The antibody fragment in this story covers a patch of helices and loops on a copper chaperone from Bacteroidota. The surface mixes acidic and basic side chains with a methionine and some exposed backbone. Every structure and binding effect described here comes from a predictive model, and none from the bench.

Target sequence: MKKLIGLMALILFPFLGSAKADMDTLVFKVSGNCEMCKERIEDALDVKGVKTADWNQKTKMITVVYDKSKITEDKIHELITKAGYETSKKAADQDAYKELPGCCQYDQTQHKPKKSEAKP

Starting binder: VH: QVQLQQSGAELVKPGASVKLSCKASGYTEDNSWIQWVKQRPGQGLEWIGEINLISGNTNYNQKFKGKATLTVDTSSSTAYMQLSSLTSEDSAVYYCANLNYPMQYWGQGTTLTVSS VL: DVVMTQTPLSLPVSLGDQASISCRSSQSLRFANGRSYIHWYLQKPGQSPKLLIYKTSERFSGVPDRFSGSGSGTDFTLKISRVEAEDLGVYFCSQIYKVPITFGGGTKLEIK

In silico complex, binder last:
């Protein structure tokens, strides 16, 4: 549903609104390790009101573009933490965290060596 | 490309222990978990647990605690699974695998036969 | 633990037939955003399992488009639109949504 509103006074489009004027962007840290974490974190935010979510594995930062009229910042954090991932504002749901596969249990990967290149 | 080379077939007596190996190469830091999976003849698959090749950290299926012990030799990138107090129920093909979603790599399997 | 129940146990077909395999979980596999994490594997005789479908409906690289997956919540389906000889073997579903990882009991796709 795209479109146009107040600017389009003659509204020839039956389904355009002003929802785009209510968009905002959040950037914050989310604990996570790997590509699977990226998938799970971003899937947790595949909900009404979130336009995009892009978690960066290297920086641990997520960028969320969302519609403020449909979803709140607090709900965005809640969705991530209920998936087992700690954010800068909110601790992870520990029952969810404990059920993640090992590659997603970011507290168990402390002291990872830098030798990630191919092994003989 | 991750490659997983498993040790050869084993024939052992009830009550003994056996140690199976899985040598890994081509993995990266973010796909360094090795899972162990049991498959009895003509049956489905059971996840035993997993070990991280770098840290040595483990997660076990509760069903296999006390039966299976997972270790790693980080210098040789080799994961081990010791199975103790063997019975005929332990006769199976055992796979090591790297099941990091969406990448999937399996070893060739090791056949364990427990027989009097 | 999440129990995965597969039907049928055996699925005899003629080449060119459509095949349909069902997998049901003992609890909802619906993630917070409504998605489900079900994978489908094919194990050919004497071989290790190979991934076909991940996240219910996503085809793994190199998998022919005659394979499709669908479902949500607790009920999932793998379909093969036209069975070829290379498709014969044992199919199983699995969930990685929660540990321990669990698998369906398998469906043997075989020639009538």

Numbering runs sequentially along each chain, without an antibody scheme. Binder residues are marked VH or VL, and all others belong to the target.

Would Y to M at VH position 27, plus Y to F at VL position 97, make a stronger or weaker candidate? The VH tyrosine grazes A118 and K119, while the VL tyrosine's backbone hydrogen-bonds to R40. Neither: predicted binding is equivalent, so the starting design stays. The methionine finds no lasting contact, and the R40 bond survives.

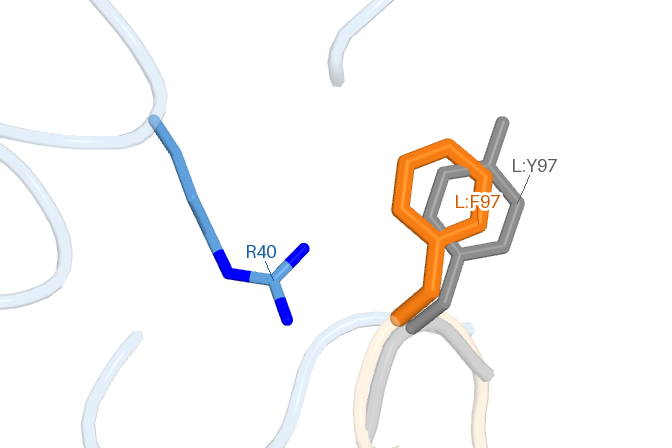
Y to F at VL position 97 beside R40, with the old side chain gray, the new one orange and the target blue. Here and below, any dashes link polar atoms that lie close in one sampled model; some don't hold up in repeat predictions, and the text doesn't count them.

What does Y to F at VL position 97, the partner of R40, do alone? Nothing notable: the modelled interaction holds, and the change is set aside. The bond persists, presumably because a backbone contact has no use for the tyrosine's hydroxyl.

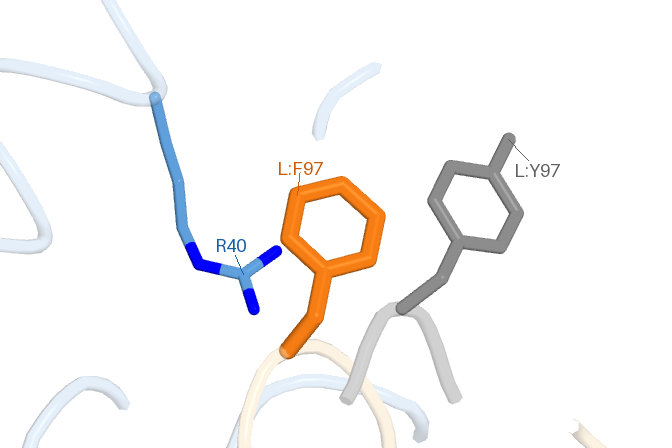
Y to F at VL position 97, with R40.

How does binding respond to Y to H at VH position 27 and Y to W at VH position 101? The first tyrosine brushes A118 and K119; the second rests on M36 and hydrogen-bonds to E39. Predicted binding is unchanged, and neither is kept. The binder shifts, with the histidine lacking a steady partner and the tryptophan against E35, which may offset the lost contacts.

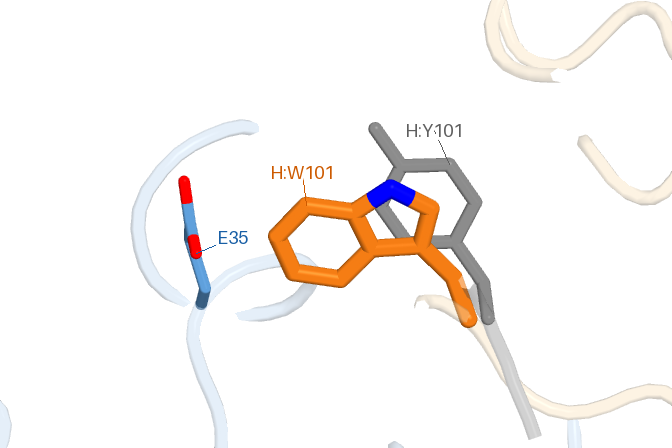
Y to W at VH position 101 near E35, with the old binder overlaid on the new pose.

Do E to Q at VH position 29 and N to W at VH position 57 reduce affinity? The glutamate just reaches K114, and the asparagine hydrogen-bonds to the Q108 backbone. No, computed affinity seems steady, and both are left behind. The glutamine has no regular contact, but in a shifted pose the tryptophan lies against Q108, K112 and P113, and VL V99 meets L100. The extra packing brings no evident gain.

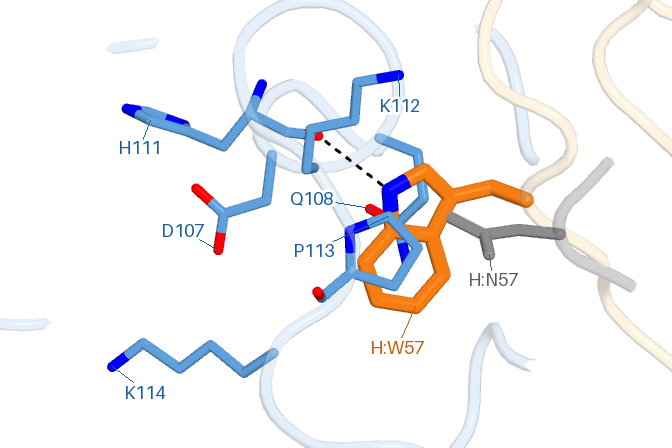
N to W at VH position 57, with Q108, K112 and P113.

Does N to D at VH position 57, replacing that same partner of Q108, give a poorer binder? No, an equivalent one is predicted, so the asparagine stays. Aspartate only skims Q108 and T109, VH W33 loses its bond to the G102 backbone, and VL Y37 gains packing with R40. The Q108 bond looks dispensable.

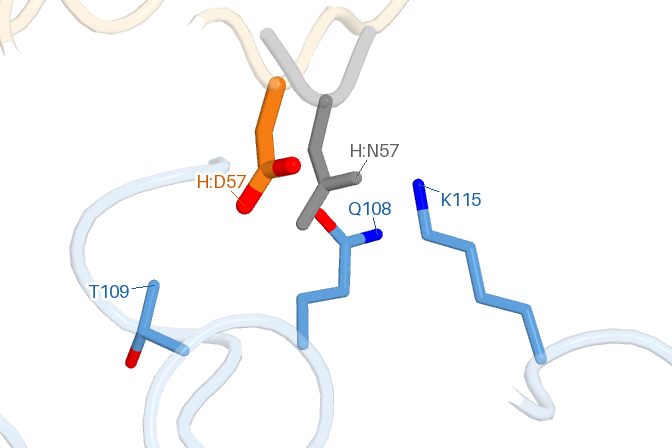
N to D at VH position 57, with Q108, T109 and K115.

With A to G at VL position 32, where alanine has no steady target contact, would the complex be more or less stable? Far more stable, the model predicts, and this becomes the best design so far. Glycine merely brushes D46 and V47, but the binder repositions: VH E29 hydrogen-bonds to Q110, VH D30 to Q57, and VH N100 replaces VL I96 against M36. Glycine permits backbone shapes that alanine resists, which may let the loop settle differently.

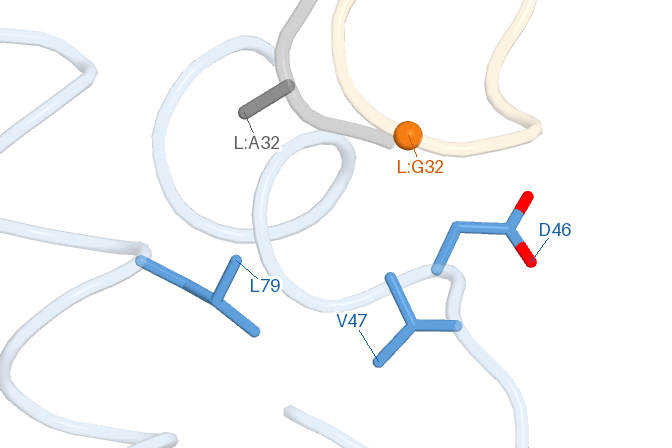
A to G at VL position 32, with D46, V47 and L79.

Is the candidate stronger or weaker with F to W at VL position 31, whose ring now lies against R40, A44 and A83? Weaker, by prediction, so phenylalanine stays. Tryptophan touches A44, K82 and A83 but leaves R40, and VH E29 loses its Q110 bond. The larger ring probably fits this spot less well.

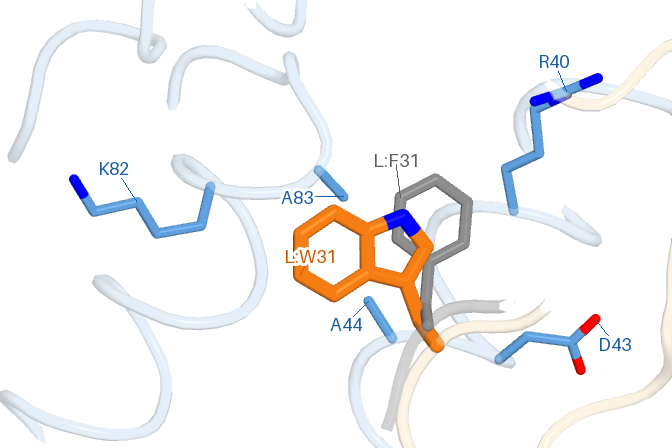
F to W at VL position 31, with R40, A44, K82 and A83.

What do N to G at VH position 57 and Y to T at VL position 37 do to the interaction? The asparagine touches and bonds to Q108; the tyrosine leans on R40 and hydrogen-bonds to D43. They loosen it in the model and are dropped. Glycine hardly reaches Q108, threonine has no steady contact, and other contacts rearrange. Losing the tyrosine is a plausible cause, though the changes are not separated.

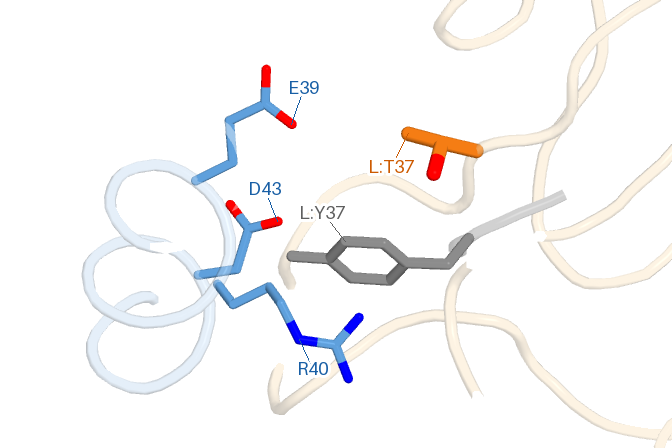
Y to T at VL position 37, with E39, R40 and D43.

What is the binding outcome of Y to K at VH position 101 with G to R at VL position 34? The tyrosine covers M36 and E39, bonding to the latter, while the glycine grazes D46. Predicted binding is impaired, and neither carries forward. Arginine forms salt bridges with D43 and D46, but lysine scarcely meets M36. The lost ring may outweigh those bridges, or the arginine may carry its own cost.

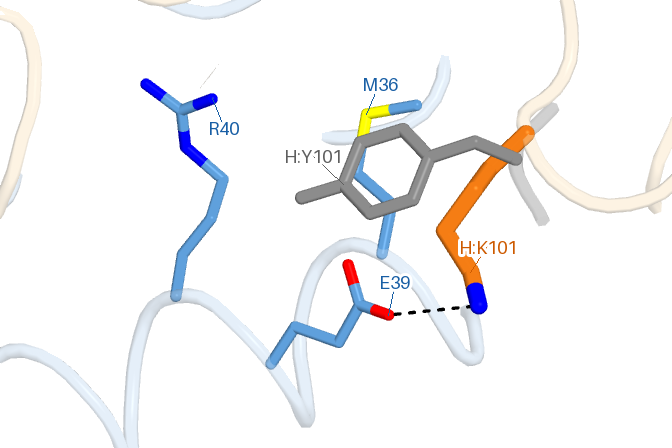
Y to K at VH position 101, with M36, E39 and R40.

Does Y to F at VH position 101, removing the hydroxyl that bonds to E39, reduce affinity? No, predicted affinity holds, and the change is not adopted. Phenylalanine still covers M36 and E39, although the E39 bond goes, as does the one between VH E29 and Q110. The ring seems to matter more than its hydroxyl.

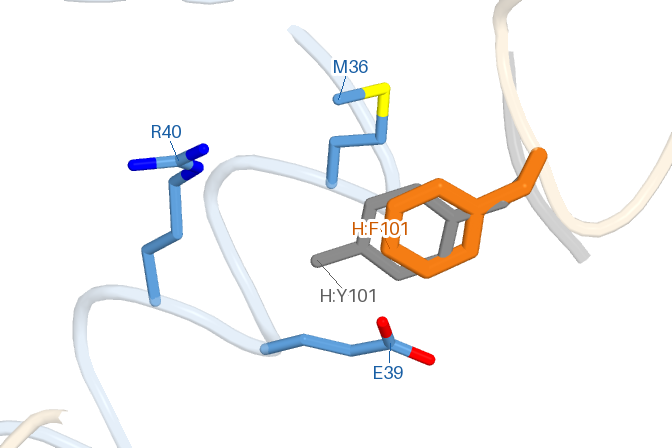
Y to F at VH position 101, with M36, E39 and R40.

Do E to H at VH position 50 and V to N at VL position 99 make a poorer binder than the best design so far? The glutamate hydrogen-bonds to the G102 backbone; the valine pairs backbones with E99 and nestles against E99 and L100. Yes, a far poorer one is predicted, and both are discarded. The model cannot place the binder reliably, so contacts cannot explain the drop or single out either change.

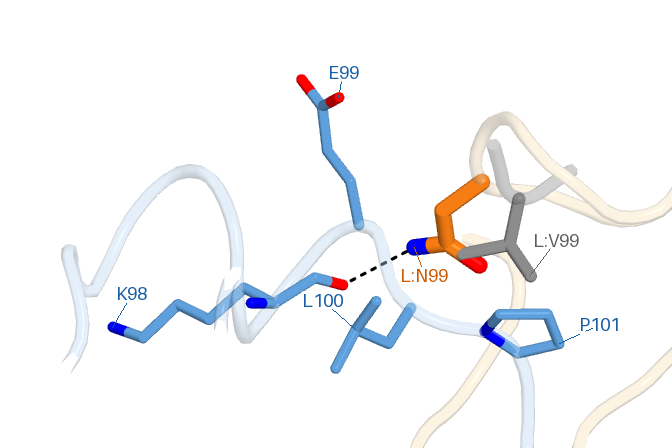
V to N at VL position 99, with target residues K98 to P101.

Would I to V at VL position 96 and V to I at VL position 99 leave the complex more or less stable? The old residues bond through their backbones to R40 and E99 respectively, and the latter also presses on E99 and L100. More stable, as modelled, making this the best design so far. Both bonds remain, and VL I99 also reaches P101. That added hydrophobic contact may explain the gain, though neither change is tested alone.

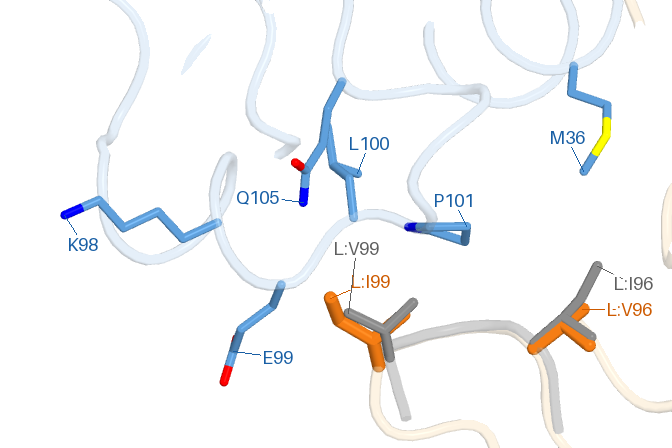
I to V at VL position 96 and V to I at VL position 99, with M36, E99, L100 and P101.

Would I to V at VH position 54 and Y to P at VL position 37 give a stronger or weaker candidate? The isoleucine touches P113, and the tyrosine holds R40 and D43. Weaker is the prediction, so neither stays. Valine loses P113, proline only grazes R40, and the binder shifts, breaking the bond from VH Y101 to E39. Suspicion again falls on the missing tyrosine, and proline may also distort the loop.

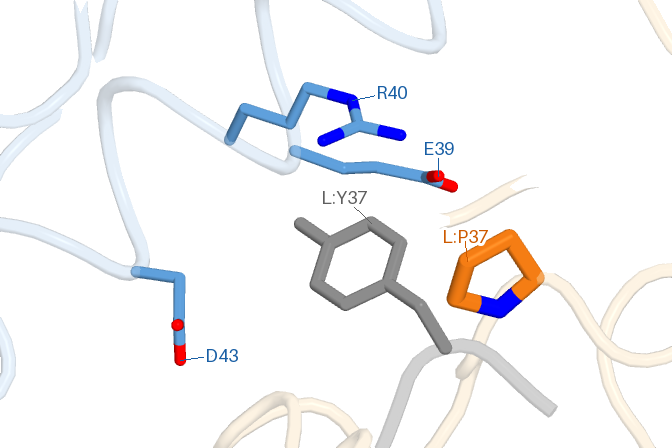
Y to P at VL position 37, with E39, R40 and D43.

What happens to the interaction with N to K at VH position 57 and G to S at VL position 34? The asparagine touches and bonds to Q108, and the glycine's backbone now bonds to D46. It tightens in the model, and the pair joins the best design so far. Serine keeps the D46 bond and adds packing against D43. Lysine lightly touches target Y97 and Q105, while VH W33 and VH S55 let go of Q108. The serine's contact may help, but credit belongs to the pair.

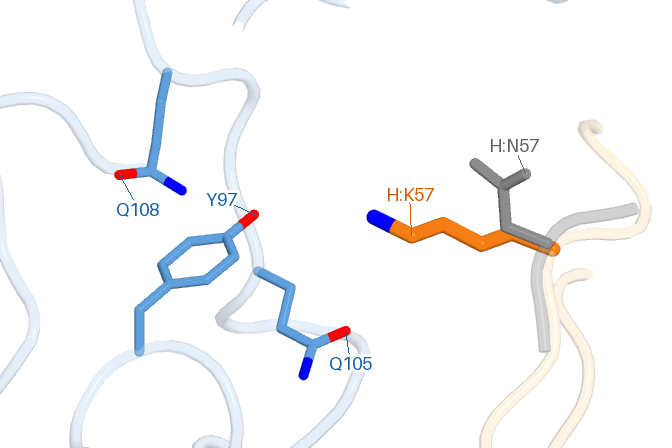
N to K at VH position 57, with target Y97, Q105 and Q108.

How does binding fare with W to Q at VH position 33, where tryptophan lies over G102 and C103? It is predicted to be unchanged, and tryptophan stays. Glutamine covers the same residues, suggesting that a large ring is optional here, although VL I99 slips off P101.

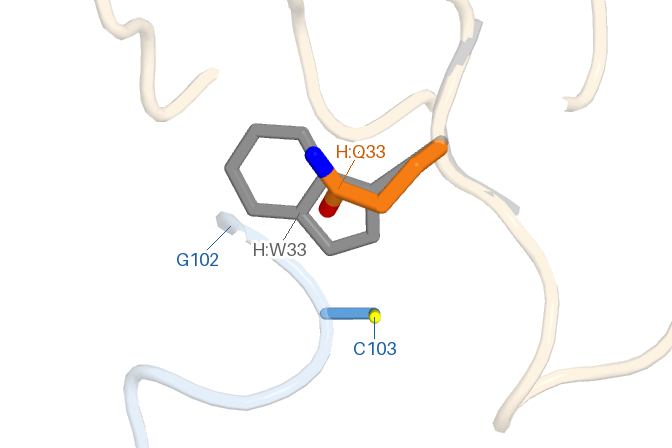
W to Q at VH position 33, with G102 and C103.

Does N to H at VL position 33, whose backbone pairs with that of D46, lower affinity? No, expected affinity is about the same, so asparagine remains. Histidine preserves the bond, probably the important part, and adds contact with V47 to no clear benefit.

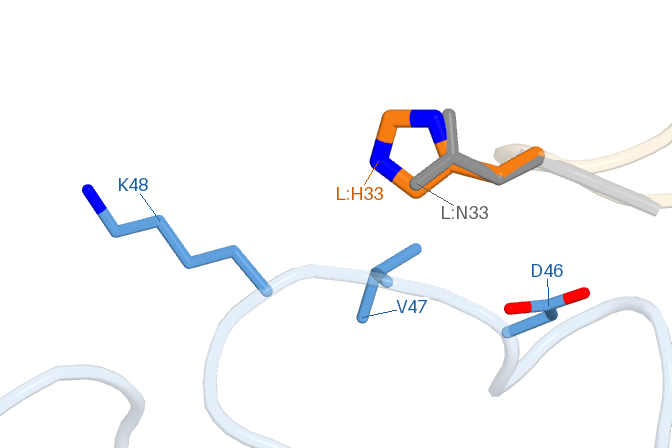
N to H at VL position 33, with D46, V47 and K48.

Is the binder poorer with N to G at VH position 100, where asparagine rests against M36? No, it is computed to be equivalent, and the change is not kept. Glycine gives up that contact, which apparently contributes little.

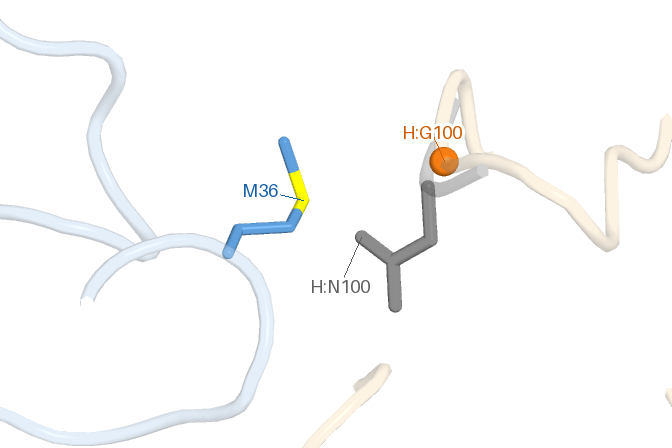
N to G at VH position 100, with M36.

The best design overall is predicted to bind far better than the start, with a confidently modelled interface. It carries N to K at VH position 57 and, in VL, A to G at position 32, G to S at 34, I to V at 96 and V to I at 99.

Final binder: VH: QVQLQQSGAELVKPGASVKLSCKASGYTEDNSWIQWVKQRPGQGLEWIGEINLISGKTNYNQKFKGKATLTVDTSSSTAYMQLSSLTSEDSAVYYCANLNYPMQYWGQGTTLTVSS VL: DVVMTQTPLSLPVSLGDQASISCRSSQSLRFGNSRSYIHWYLQKPGQSPKLLIYKTSERFSGVPDRFSGSGSGTDFTLKISRVEAEDLGVYFCSQVYKIPITFGGGTKLEIK

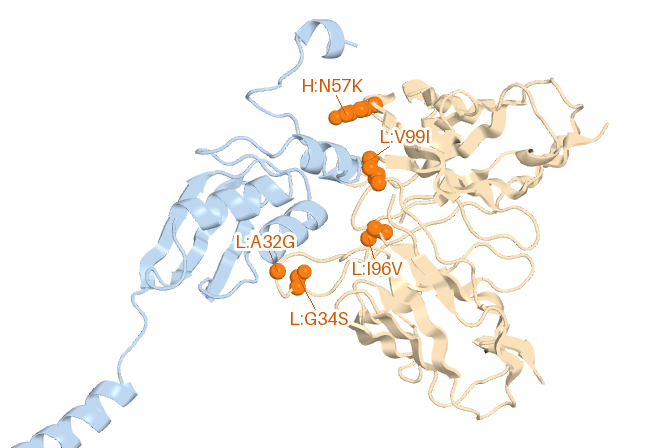
The final complex, with the target pale blue, the binder pale orange and the changed side chains as orange spheres.

So what does this target want? The predictions favor a VL loop fitted closely around R40, D43 and D46, with phenylalanine at position 31, a small residue such as serine at 34, tyrosine at 37 and, most clearly, glycine at 32. Nearby, VL K55 offers a positive charge to E39 and D43, while an aromatic ring at VH position 101 covers M36 and E39. Along the stretch from E99 to G102, the favored design uses VL K98 for a salt bridge, hydrophobic VL I99 for packing and VH E50 for a hydrogen bond.

VL positions 33, 96 and 97 bond through their backbones and accept the similar side chains tried, and VH positions 33, 57 and 100 also allow some freedom. The predictions argue against tryptophan at VL position 31. On the less certain evidence of paired changes, they also discourage removing VL Y37, combining lysine at VH 101 with arginine at VL 34 and, above all, combining histidine at VH 50 with asparagine at VL 99.